Our target was a DUF982 domain-containing protein from Mesorhizobium: MTAFMPVTLRFCDNKTMLVGSVADAAMALRHQWPDKTAPGYLEAARLVRLAVEGTCCPRPAFEAFREAARQQGILVAKPRSRAHEWLDAAASP

Our starting binder was this nanobody: QVQLQESGGGLVQPGSSLRLSCAASGFTSDFAYMHWVRQAPGKGPEWVSIISSRDGSTNYATSVKGRFSISRDNPSKTLYLQMNSLRPEDSAVYYCAREDYIYRGGGYYEPSGAYRGQGTQVTVSS

The site had three parts. The nanobody's CDR2 loop lay along the target's N-terminus, CDR1 and CDR3 met the target strand carrying T16 and L18, and the framework and the base of CDR3 covered a target helix from A83 to A90. Numbering here is sequential along each chain, rather than by an antibody scheme. Every structure and effect on binding was computed, and none was measured in a laboratory. Each mutant was built on the best design so far, the template.

The first mutant changed Y to M at position 33, D to Y at 55, N to W at 59 and G to H at 113. Binder Y33 had rested on target P6, and binder N59 had hydrogen-bonded to the backbone of target A3. Relative to the template, these edits were predicted to strongly disfavor complex formation. No reliable pose emerged, though tryptophan may have been too bulky to replace that small amide.

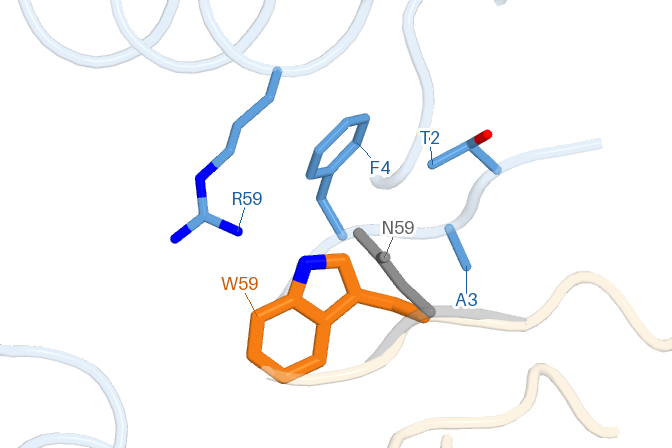
N to W at position 59 is overlaid on the template's pose near target T2, A3 and F4, with the old side chain gray, the new orange and the target blue. Only one of the repeated predictions is pictured each time, with dashes for its possible hydrogen bonds; some don't hold up in repeat predictions, and the text doesn't count them.

Next came I to R at position 50 and T to D at 58. Both old residues had met target A3, the isoleucine by packing and the threonine through its backbone. Predicted affinity came out behind the template's. The pose was uncertain, but a charge at 50 may have suited this nonpolar spot poorly.

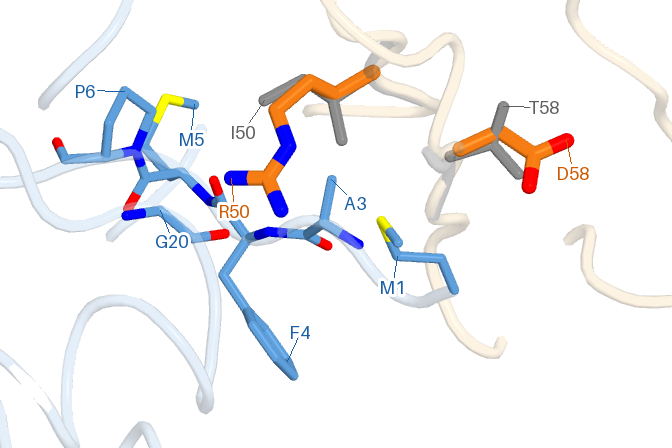
I to R at position 50 and T to D at 58 are overlaid near target A3, F4 and M5.

The third mutant carried Y to G at position 33, T to V at 58, Y to F at 101 and G to F at 107. The tyrosines had touched target P6 and L18, respectively. Modelled binding was much weaker. The binder could not be placed with confidence; losing the ring against P6 was one possible cause.

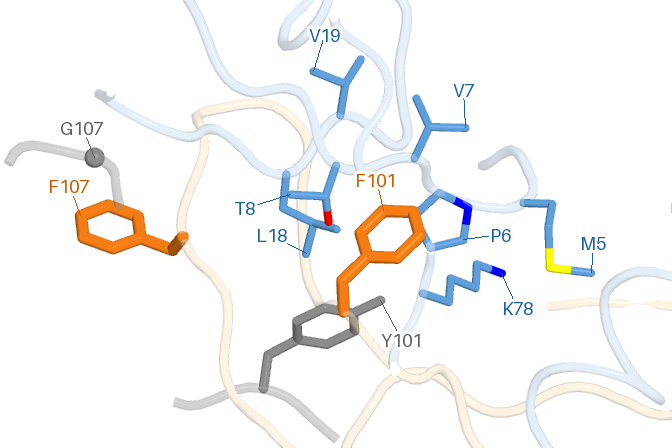
Y to F at position 101 and G to F at 107 are overlaid near target P6, T8 and L18.

Then came Y to L at position 33, S to N at 57, A to L at 97 and G to K at 107. Binder Y33 had touched target P6, binder S57 the target's N-terminus, and binder A97 target L87. The prediction was that these edits disfavored the complex. Without a dependable pose, crowding of the helix by the leucine at 97 remained a guess.

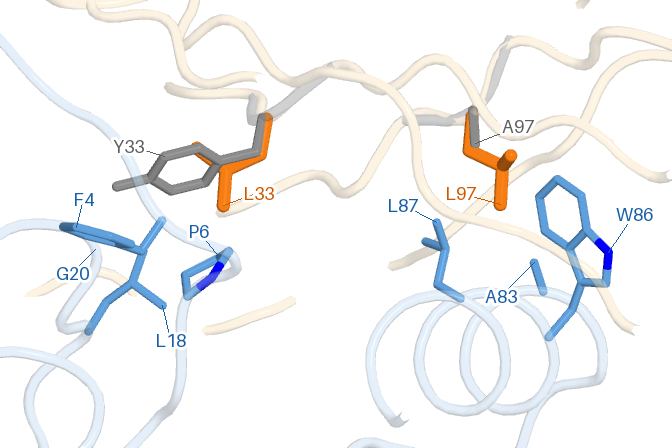
A to L at position 97 and Y to L at 33 are overlaid near target P6, W86 and L87.

The fifth mutant combined F to S at position 31, D to M at 55, T to Y at 58 and Y to K at 101. Both old aromatics had leaned on target L18. Computed affinity fell behind the template's. No clear arrangement emerged, but serine and lysine were plausibly poorer partners for leucine.

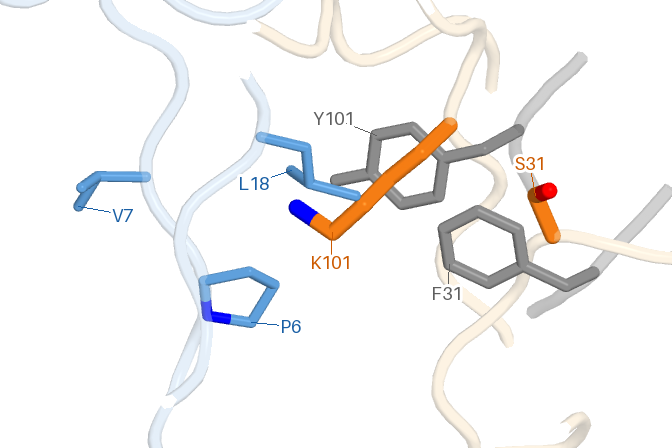
Y to K at position 101 and F to S at 31 are overlaid near target P6, V7 and L18.

The sixth changed T to R at position 58 and Y to G at 108. The threonine's backbone had bonded to target A3, and the tyrosine had covered target T16. Predicted binding was stronger, and this became the template. Binder R58 made backbone hydrogen bonds to target M1 and A3, while the glycine only grazed T16. Binder I50 also reached target M5, and binder E110 formed a salt bridge with target R10. Removing the ring may have let CDR3 settle differently, though neither edit was tested alone.

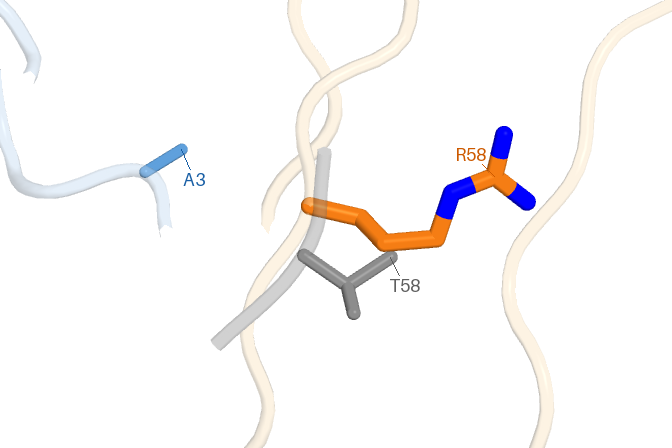
T to R at position 58 is shown beside target A3.

Next were R to E at position 54 and P to E at 111. The arginine had formed a salt bridge with target D24, and the proline had sat against target T8 and P79. In the model, the pair disfavored complex formation. Binder E111 kept target P79 and hydrogen-bonded to target H84, but binder E54 found no lasting partner, and the bridge to target R10 vanished. Placing an acid near D24 probably contributed.

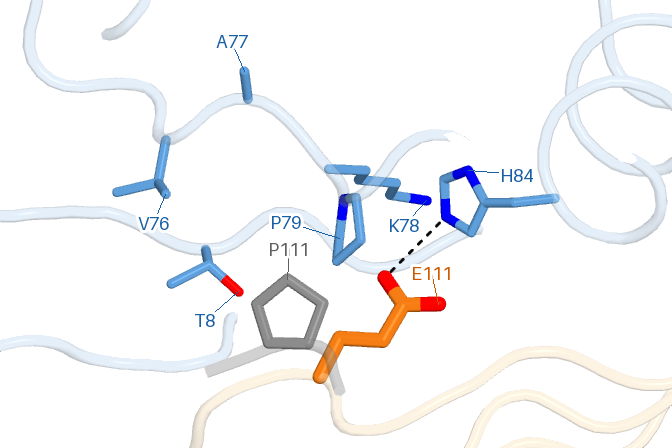
P to E at position 111 is shown with target T8, P79 and H84.

The eighth mutant carried G to E at position 107, G to D at 108, A to L at 114 and Y to G at 115. The glycines had skimmed target T16, the alanine had touched target A83 and H84, and the tyrosine had grazed A83. Predicted affinity came out ahead, making this the template. Binder E107 met target M17 and M27 and hydrogen-bonded to target H31, binder D108 bonded to target T16, and the leucine also reached target L87. These gains apparently outweighed losing the bridge to target R10 and binder A97's contact with L87.

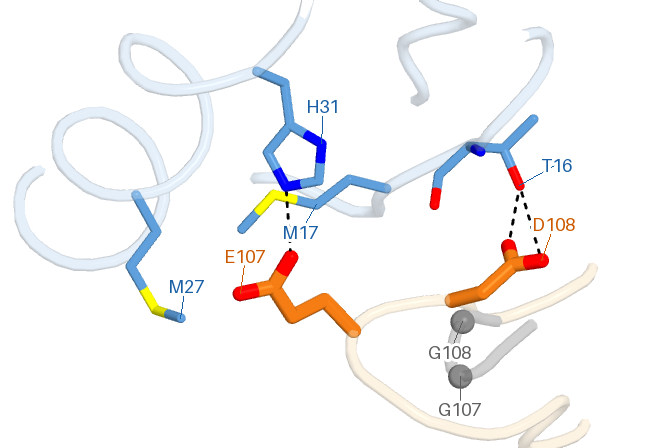
G to E at position 107 and G to D at 108 are shown near target T16, M17, M27 and H31, with the old binder laid onto the new pose.

The ninth changed S to L at position 57, N to Q at 59, E to Y at 107 and L to E at 114. The serine and asparagine had held the target's N-terminus, the glutamate target H31, and the leucine the helix. Binding was predicted to be far weaker. The pose was unresolved; a lengthened amide at 59 or a charge beside target L87 could have been responsible.

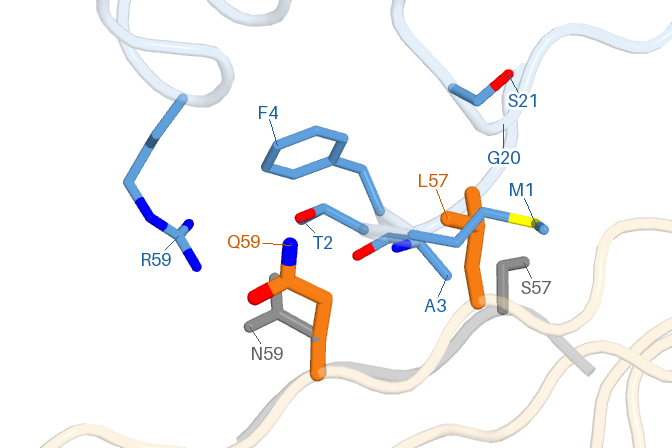
N to Q at position 59 and S to L at 57 are overlaid near target M1, T2 and A3.

Then came Y to R at position 33, I to P at 50, E to D at 99 and D to N at 108. The old residues had contacted target P6, A3 and M5, L87, and T16, in that order. These edits heavily disfavored the modelled complex. No trustworthy pose remained, and proline may have distorted the strand leading into CDR2.

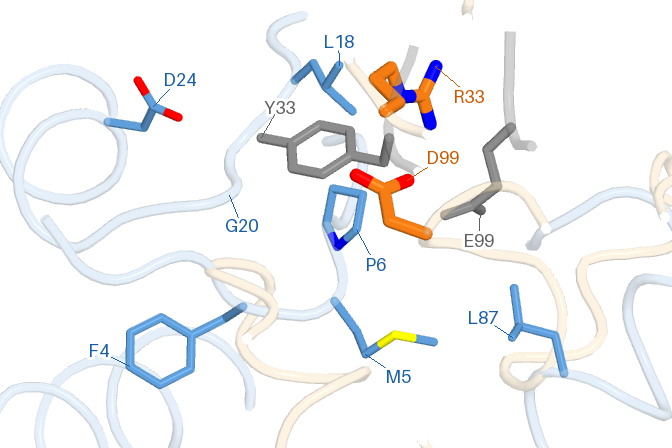
Y to R at position 33 and E to D at 99 are overlaid near target P6, L18 and L87.

The eleventh mutant carried F to Y at position 31, Y to F at 33, D to G at 55 and L to F at 114. These positions had touched the target's L18, P6, M1 and helix, respectively. Computed affinity came out far behind. The binder's placement was uncertain, so contacts could not explain the drop.

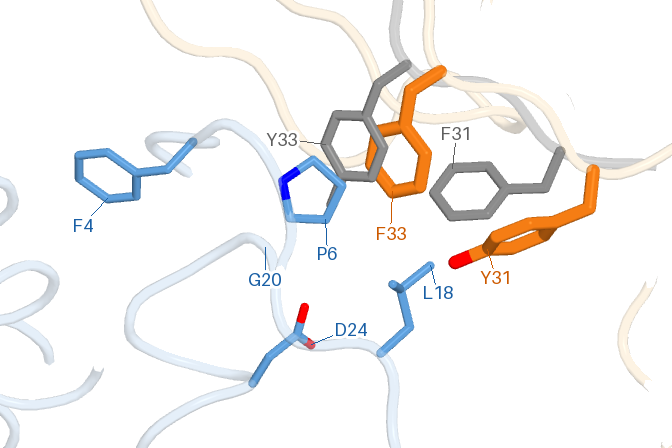
Y to F at position 33 and F to Y at 31 are shown with target P6 and L18.

The twelfth combined F to V at position 31, S to T at 53, E to G at 107 and L to V at 114. The phenylalanine had touched target L18, the serine nothing steadily, the glutamate target M17, M27 and H31, and the leucine the helix. Predicted binding was stronger, and this became the template. Yet the edited residues touched less: binder V31 only brushed L18, the glycine lost the glutamate's partners, and binder V114 kept target A83 and H84 without L87. Elsewhere, binder R54 gained packing and a hydrogen bond to the backbone of target L18, and binder Y101 reached target P6. Smaller side chains may have let their neighbors seat better.

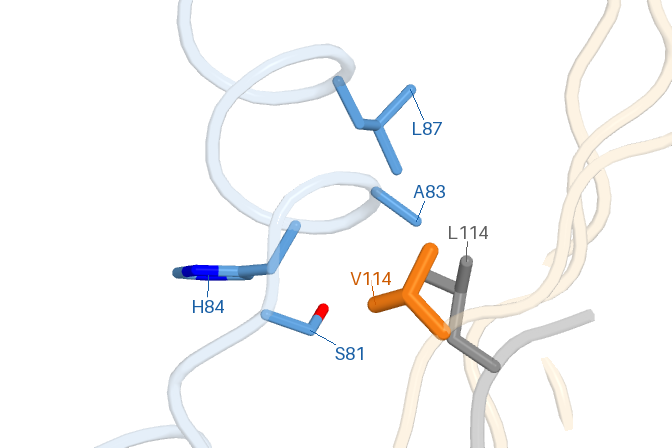
L to V at position 114 is shown with target A83, H84 and L87.

Next came R to T at position 58 and V to L at 114. The arginine's backbone had bonded to target A3, and the valine had met target A83 and H84. The edits seemed to leave predicted complex formation about unchanged, so the template stayed. Threonine kept the backbone bond and leucine regained target L87, but the bridge to target D24 and a contact with target V76 were lost. Either both positions tolerated these swaps, or their effects cancelled.

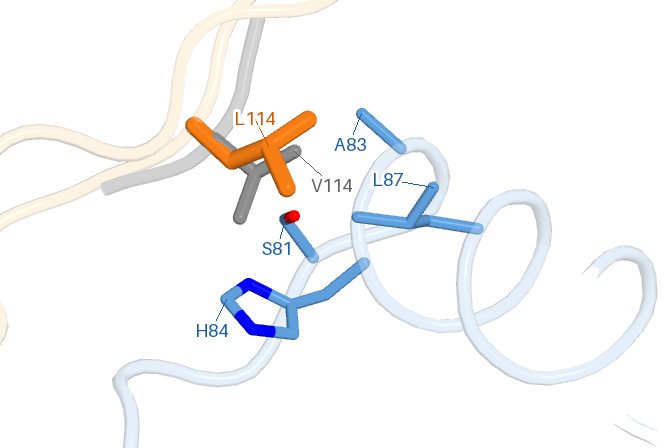
V to L at position 114 is shown with target A83, H84 and L87.

The fourteenth mutant changed I to T at position 50, R to G at 58, G to P at 107 and S to G at 112. The first two had engaged target A3, and the others had grazed target T16 and P79. Modelled affinity trailed the template's by a wide margin. The backbone bond at 58 survived, but binder positions 50 and 57 lost their packing on A3, and binder G106 lost its hydrogen bonds to T16. Proline may have constrained CDR3, and new packing elsewhere apparently did not compensate.

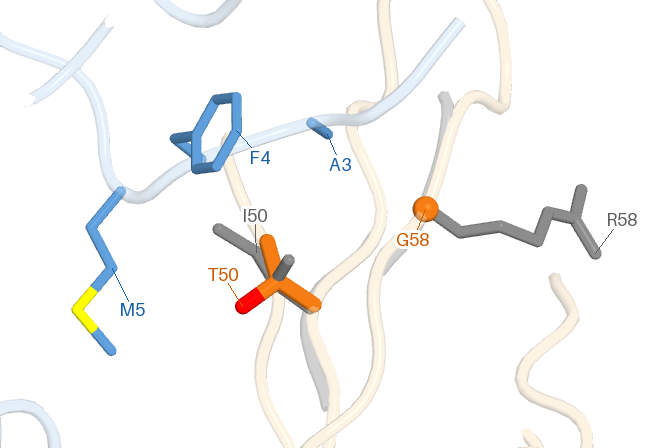
R to G at position 58 and I to T at 50 are shown with target A3, F4 and M5.

The fifteenth carried R to K at position 54, N to D at 59, D to W at 108 and Y to R at 109. The arginine had held target L18 and D24, the asparagine target A3, the aspartate target T16 to L18, and the tyrosine target T8. Expected binding was much weaker. The pose shifted: the tryptophan spread over target F11, K15 to M17 and H31, binder D59 paired with target R59, and binder R109 took over target D24. The lysine had no steady partner, and the bridge to target K78 and binder G106's backbone pairing disappeared. The new contacts probably displaced more useful ones.

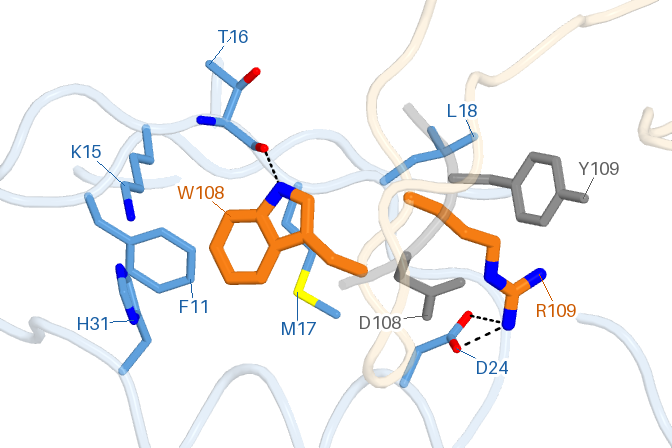
D to W at position 108 and Y to R at 109 are shown near target F11, T16, M17 and D24, with the old binder laid onto the new pose.

The sixteenth changed V to G at position 31, R to Q at 58, N to Y at 59 and G to A at 107. The arginine and asparagine had hydrogen-bonded to target A3, while the others had made only glancing contact. These edits were predicted to strongly disfavor the complex. No convincing pose emerged, but losing the asparagine was again a plausible cause.

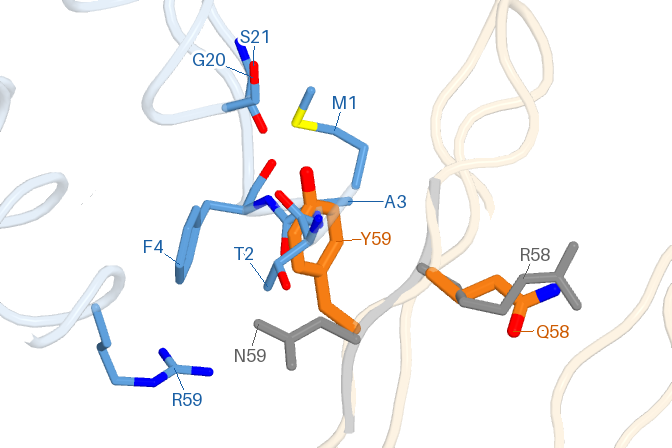
N to Y at position 59 and R to Q at 58 are overlaid near target M1, T2 and A3.

The best design overall, predicted to bind far better than the start, was the twelfth mutant: QVQLQESGGGLVQPGSSLRLSCAASGFTSDVAYMHWVRQAPGKGPEWVSIISTRDGSRNYATSVKGRFSISRDNPSKTLYLQMNSLRPEDSAVYYCAREDYIYRGGGDYEPSGVGRGQGTQVTVSS

It carried F to V at position 31, S to T at 53, T to R at 58, Y to D at 108, A to V at 114 and Y to G at 115.

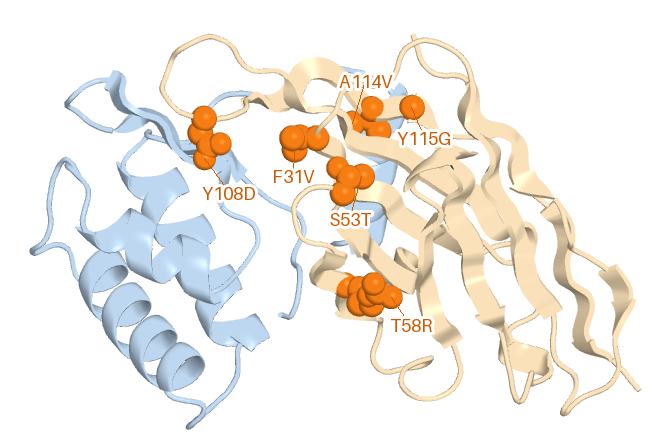
The final complex is shown with the target pale blue, the binder pale orange and the side chains that differ from the start as orange spheres.

So what did this target want? At its N-terminus, the predictions favored backbone pairing through binder position 58, with nonpolar I50 and the short amide of N59 alongside. They favored binder Y33 and Y101 against target P6, and binder R54 spanning target L18 and D24. Along the target's strands, they favored a glycine-rich CDR3, with binder G106 and D108 supplying hydrogen bonds, while the binder's acidic E110 and E99 paired with target R10 and K78. The target's helix suited a largely hydrophobic face of binder V37, P45, W47 and Y95, with valine or leucine at 114.

The predictions argued against replacing binder Y33, I50, R54 or N59. Every mutant that did so fared worse, although each carried other edits too. With the same caution, they discouraged proline at 50 or 107, charges against nonpolar patches, and bulky rings at 108.